# Design review: a nanobody against a putative dynein-associated protein from Trypanosomatidae

Target sequence, possibly one domain of the protein: MNKANPSAAEREAHLQNVEDTLNRIAHHEGVLGYFIMEPQKGKLLSFAGFRGSSREAHRYADTLKGFIDLTTSTVRTIDWKDEMTFLRISCDAVDILVAPDANKEYTMVVVQTVKGRCA

Starting nanobody: EVQLLESGGGEVQPGGSLRLSCAASGFSLRYSANSWYRQAPGKQREWVSTISRLGATNYAESVKGRFTISRDNAKNTLYLQMSSLRAEDTAVYYCAAEELGSSADSSELYWGQGTLVTVKP

The site spanned two helical stretches of the target and a strand around its F47. The binder's CDR2 lay along the helix bearing target E12 to N23. Binder A33 and L100 met target F47, CDR3 reached the helix bearing target S54, R55 and H58, and framework W47 rested against target R51 and G52.

Residues are numbered sequentially along each chain, not by an antibody scheme, and all substitutions are in the binder. All structures and binding outcomes here are computed predictions, and none comes from an assay.

## 1. S102T

The CDR3 substitution S102T scored about level with the starting design, which remained the current lead. Serine had only grazed target H58 and D62. Threonine, one methyl group larger, leaned on target K43 instead, with no evident benefit.

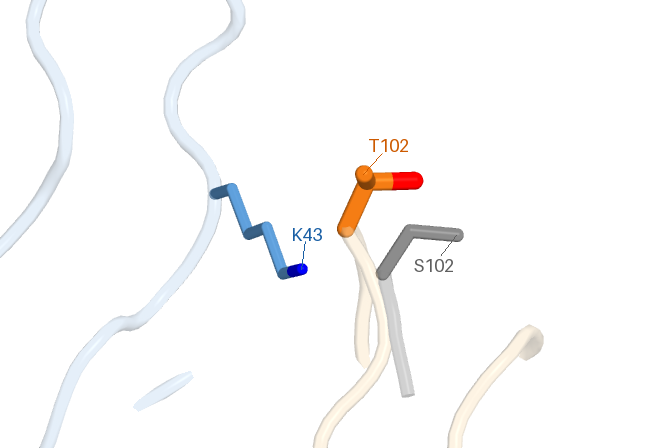
S102T beside target K43, with the old side chain in gray, the new one in orange and the target in blue. In every panel, a dashed line is a polar contact in that particular model; the text counts only contacts that most of the models share.

## 2. S28T, S102Y and S103T

Together, S28T, S102Y and S103T left predicted binding essentially unchanged and were not kept. Binder Y102 lay against target K41 and K43. Position 28 in CDR1 had no lasting contact before or after, and position 103 stayed at the fringe of target H58.

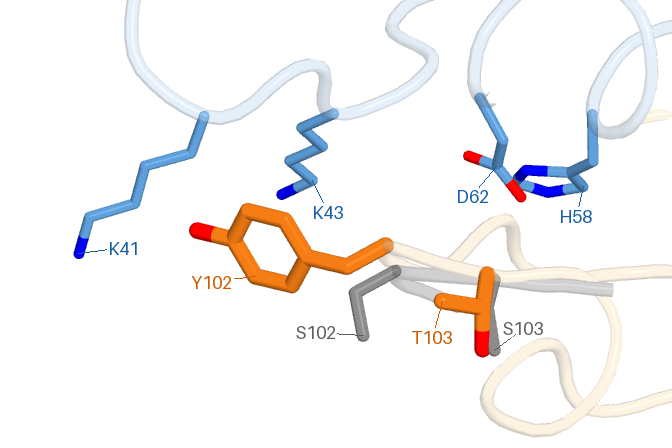
S102Y and S103T with target K41, K43, H58 and D62.

## 3. T50L, S52N and S103Q

The mutant carrying T50L, S52N and S103Q was inferior by the score and was dropped. Binder S52 had hydrogen-bonded to target E19, while T50 and S103 made only glancing contacts. Disturbing that bond is a plausible cause, but the mutant could not be placed reliably and no substitution was tested alone.

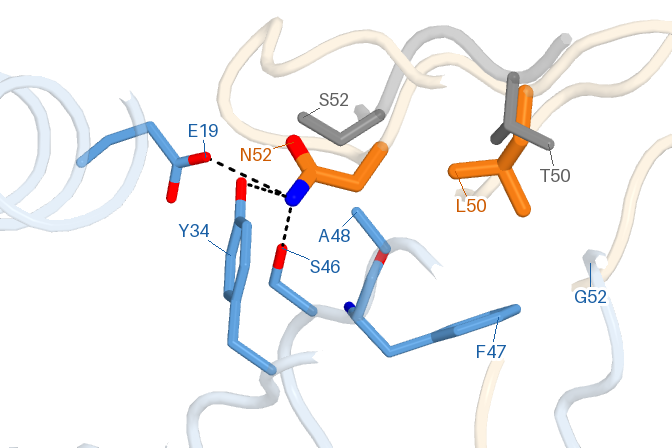
S52N and T50L with target E19, Y34, S46, F47, A48 and G52.

## 4. A56N

A56N in CDR2 was computed to be neutral, so the current lead kept alanine. Asparagine preserved alanine's packing against target E19 and N23 and added hydrogen bonds to target E19, D20 and N23. The richer contacts did not translate into a better result here.

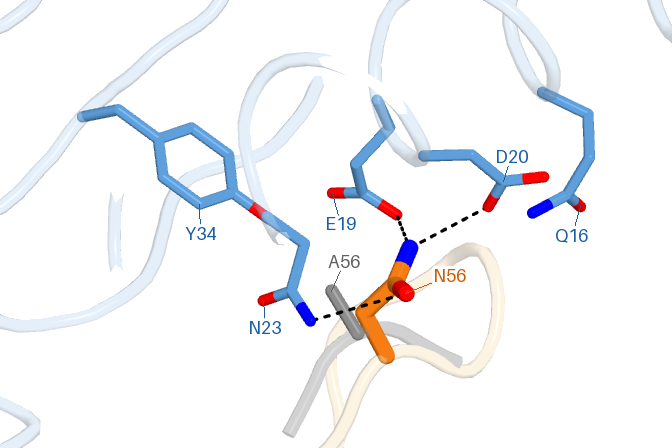
A56N with target Q16, E19, D20, N23 and Y34.

## 5. D105Y

D105Y in CDR3 made little difference to the score and was set aside. The aspartate had no stable partner on the target. The mutant's binding geometry was uncertain, leaving the tyrosine's role unknown.

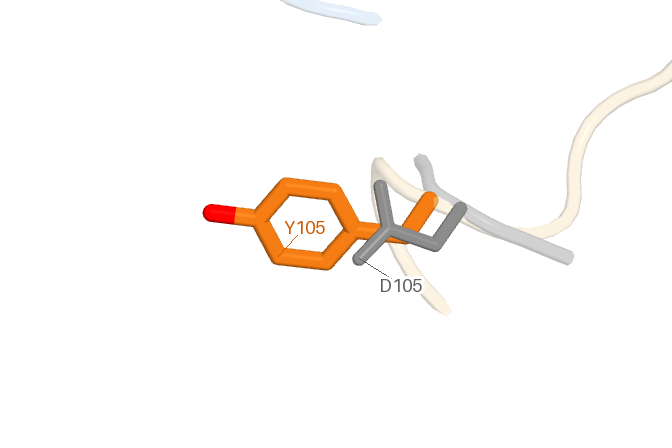
D105Y, with no target residue near enough to be drawn.

## 6. S102Q

The S102Q mutant was predicted to bind about as tightly as the current lead and was not adopted. Like threonine, glutamine traded faint contacts with target H58 and D62 for packing against target K43. Simply reaching that lysine seemed insufficient.

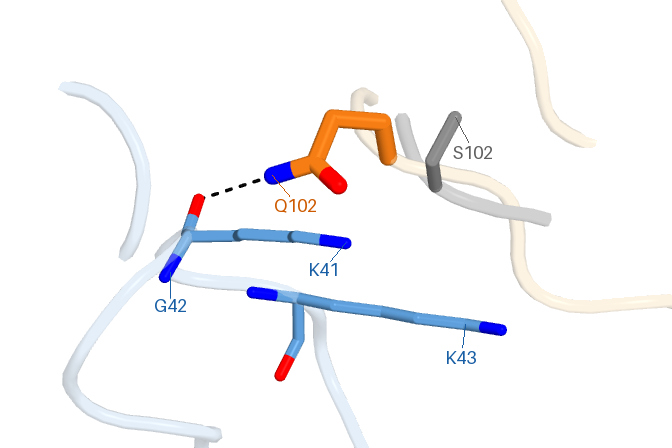
S102Q with target K41, G42 and K43.

## 7. R53Y

R53Y in CDR2 was predicted to diminish binding, and arginine was retained. It had formed a salt bridge with target E12, which neutral tyrosine cannot reproduce. Loss of the charge pair is the likely explanation, although the mutant gave no dependable model of the complex.

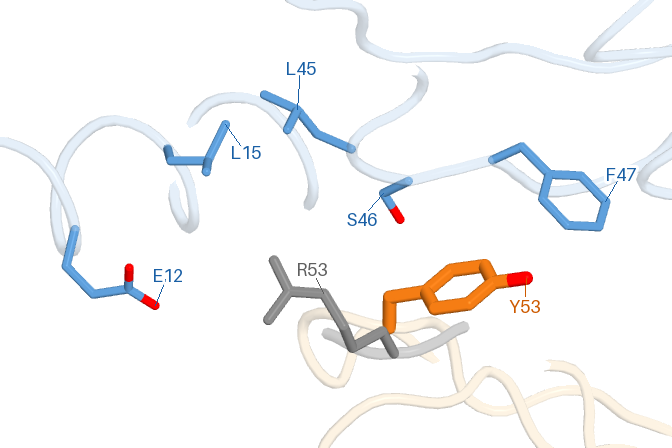
R53Y with target E12, L15, L45, S46 and F47.

## 8. E98Y

E98Y in CDR3 was computed to be unfavorable and was discarded. The glutamate had made a hydrogen bond to target S54. A bulky ring may have lost that bond or crowded the site, but its placement was too uncertain to tell.

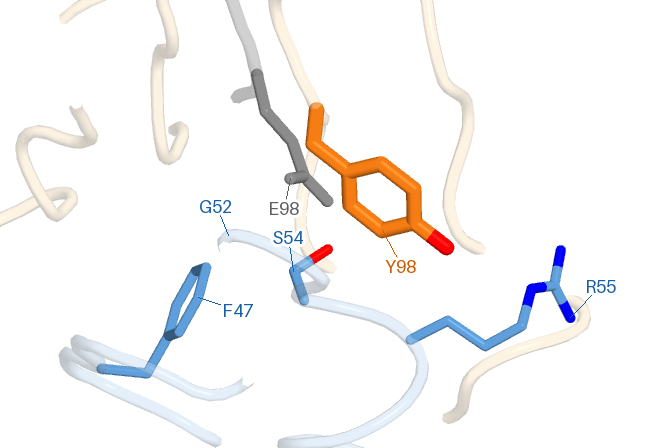
E98Y with target F47, G52, S54 and R55.

## 9. S102H

With S102H, the score stayed about the same and the current lead stood. Histidine settled against target K43, whereas serine had skimmed target H58 and D62. Three differently shaped polar side chains had now reached this lysine without a predicted gain.

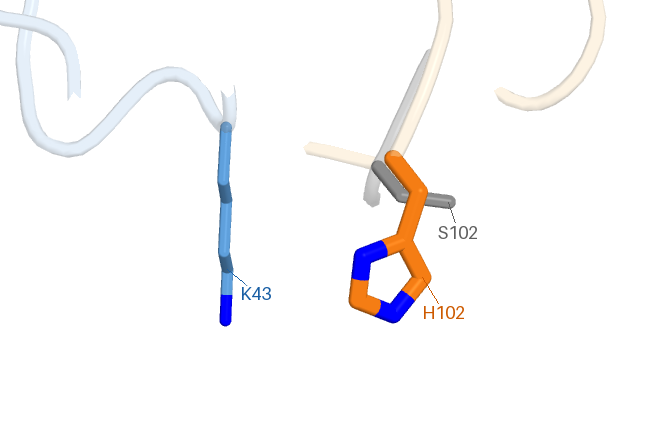
S102H beside target K43.

## 10. A33Y

A33Y in CDR1 was predicted to boost binding, and this mutant became the current lead. Alanine had offered target F47 only a methyl group. Tyrosine kept that contact and added hydrogen bonds to target S46 and the F47 backbone. The gain could have come from the larger surface of the ring, the new bonds, or both.

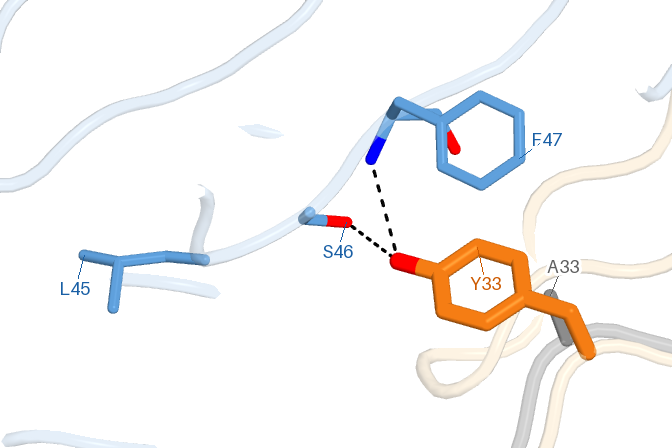
A33Y with target L45, S46 and F47.

## 11. Y33F, G101P and S102N

The combination of Y33F, G101P and S102N was far inferior by the score and was not carried forward. Phenylalanine removed the hydroxyl available for bonding to the target strand, while binder G101 and S102 had merely brushed target H58. Proline restricts the backbone and lacks an amide hydrogen, so it may have distorted CDR3. With no reliable structure and three simultaneous changes, the cause remained open.

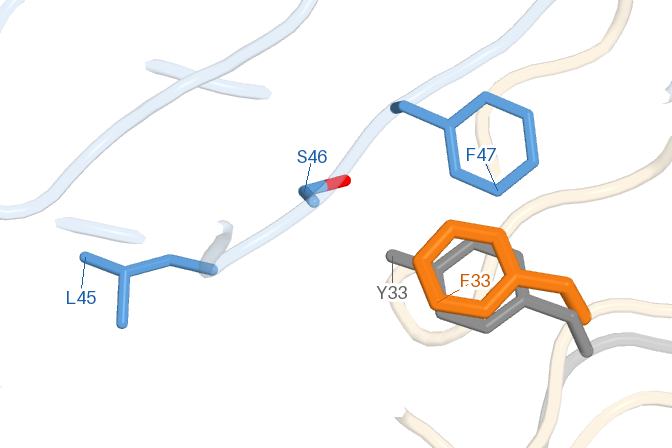
Y33F with target L45, S46 and F47.

## 12. S32F, Y33F and S102Y

The mutant with S32F, Y33F and S102Y was predicted to bind far more tightly and became the current lead. Binder F33 stayed against target F47 without tyrosine's hydrogen bonds, so those were dispensable in this combination. Binder Y102 lay against target K41 and K43, while F32, like the serine before it, had no persistent contact.

CDR2 also gained contacts: the T57 backbone and N58 hydrogen-bonded to target N23, and N58 met target A48. This suggests that the binder settled somewhat differently across the site. No single substitution can take the credit, particularly as Y102 had met the same lysines in mutant 2 without a net gain.

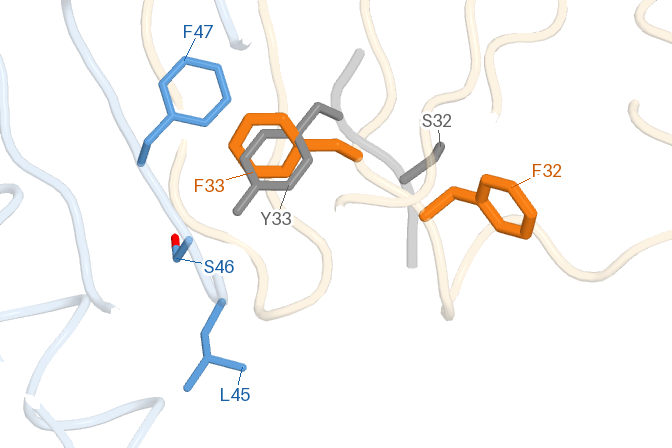
Y33F and S32F with target L45, S46 and F47.

## 13. Y102N

Y102N was computed to be strongly unfavorable, and tyrosine stayed. Asparagine only grazed target K43 and H58, giving up the packing against both lysines, and binder L54 lost its packing against target Q16.

A tyrosine ring can lie along the hydrocarbon stems of lysines and interact with their charges, which a short amide does poorly. Covering both target K41 and K43 therefore seemed important in this lead, though mutant 2 suggests that the benefit depended on the surrounding sequence.

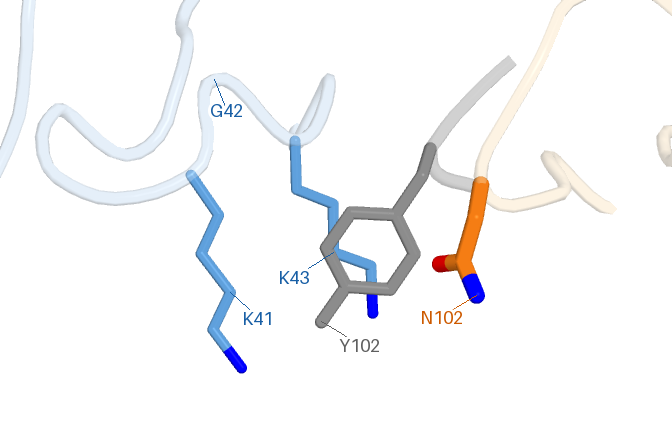
Y102N with target K41, G42 and K43.

## 14. L100D

L100D in CDR3 was predicted to diminish binding sharply and was rejected. Leucine had nestled against target L44 and F47, both hydrophobic. The mutant had no trustworthy bound arrangement, but burying a carboxylate there would probably cost both nonpolar contact and favorable interactions with water.

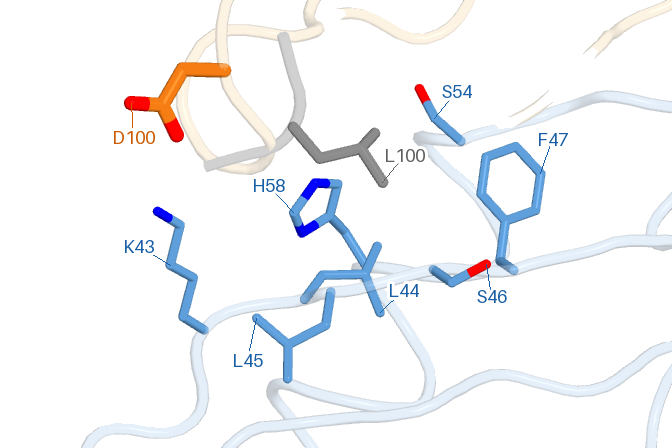
L100D, laid onto the earlier design's pose, with target K43 to F47, S54 and H58.

## 15. F33L

The F33L mutant was predicted to bind more weakly, so phenylalanine was kept. Leucine still touched target F47, but binder N58 lost its hydrogen bond to target N23. Since tyrosine had outscored alanine and phenylalanine now outscored leucine, an aromatic ring appeared to suit this position, perhaps also helping to seat CDR2.

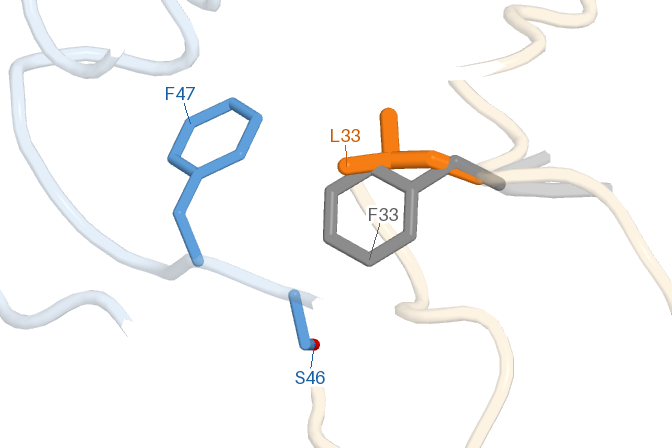
F33L with target S46 and F47.

## 16. G101E, S103T and S107D

Combining G101E, S103T and S107D in CDR3 was computed to be highly unfavorable, leaving the current lead in place. In that lead, binder G101 made a backbone-to-backbone hydrogen bond with target L44, binder S107 bonded to target H58, and binder S103 was peripheral.

Replacing glycine may have disfavored the loop shape behind the backbone bond. The change at 107 or the two added negative charges could also have hurt, and the modelled complex was too uncertain to separate these causes.

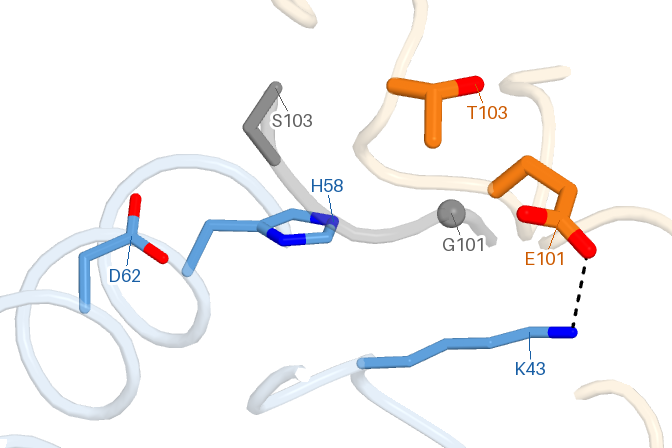
G101E and S103T with target K43, H58 and D62.

## 17. A56N

A56N, now made in the lead carrying F32, F33 and Y102, was superior by the score and was adopted. Asparagine retained the packing against target E19 and N23 and added hydrogen bonds to target E19 and D20, while binder N58 lost its contact with target A48.

An amide donor suits these acidic residues. Similar bonds had brought no gain in mutant 4, however, so the contacts alone do not explain the difference. The intervening substitutions may have positioned CDR2 to benefit from them.

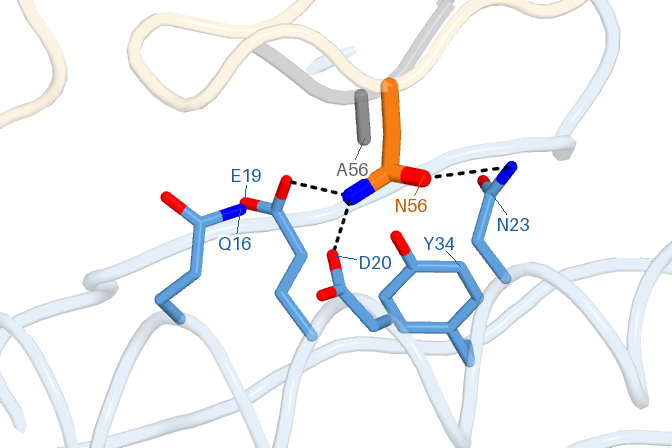
A56N with target Q16, E19, D20, N23 and Y34.

## The resulting design and what the target favors

Mutant 17 was the best design overall: EVQLLESGGGEVQPGGSLRLSCAASGFSLRYFFNSWYRQAPGKQREWVSTISRLGNTNYAESVKGRFTISRDNAKNTLYLQMSSLRAEDTAVYYCAAEELGYSADSSELYWGQGTLVTVKP

It carried S32F, A33F, A56N and S102Y and was far superior to the starting nanobody by the score. Its interface was predicted with moderate confidence.

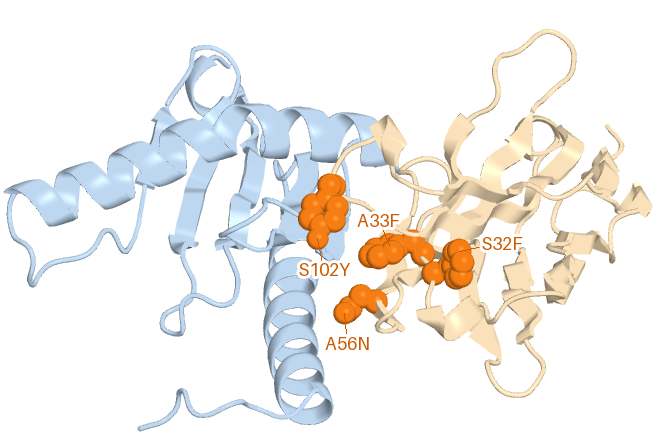
The whole final complex, with the target in pale blue, the binder in pale orange and the side chains that differ from the start as orange spheres.

At the center of the site, the predictions favor nonpolar cover for target L44 and F47: leucine at binder position 100 and an aromatic ring at 33. Beside this patch they favor tyrosine at 102, across target K41 and K43, at least in the presence of binder F32 and F33. The contribution of F32 itself was never isolated.

Along the acidic helix, they favor a positive charge and hydrogen-bond donors from CDR2: R53 for target E12, S52 for target E19, and, in the later background, N56 for target E19 and D20. Binder L54, T57 and N58 also engaged this helix, though none was varied. At the other helix, the best design kept binder E98 bonded to target S54 and binder S107 to target H58. The evidence for binder S52, G101 and S107 came only from contacts and combined substitutions, so retaining them is a precaution.

The predictions argue against aspartate at binder position 100, tyrosine at 53 or 98, and exchanging the ring at 33 for leucine or that at 102 for asparagine. Added contacts alone did not reliably improve predicted binding, and a substitution that is neutral in one background may deserve another test once the interface has changed.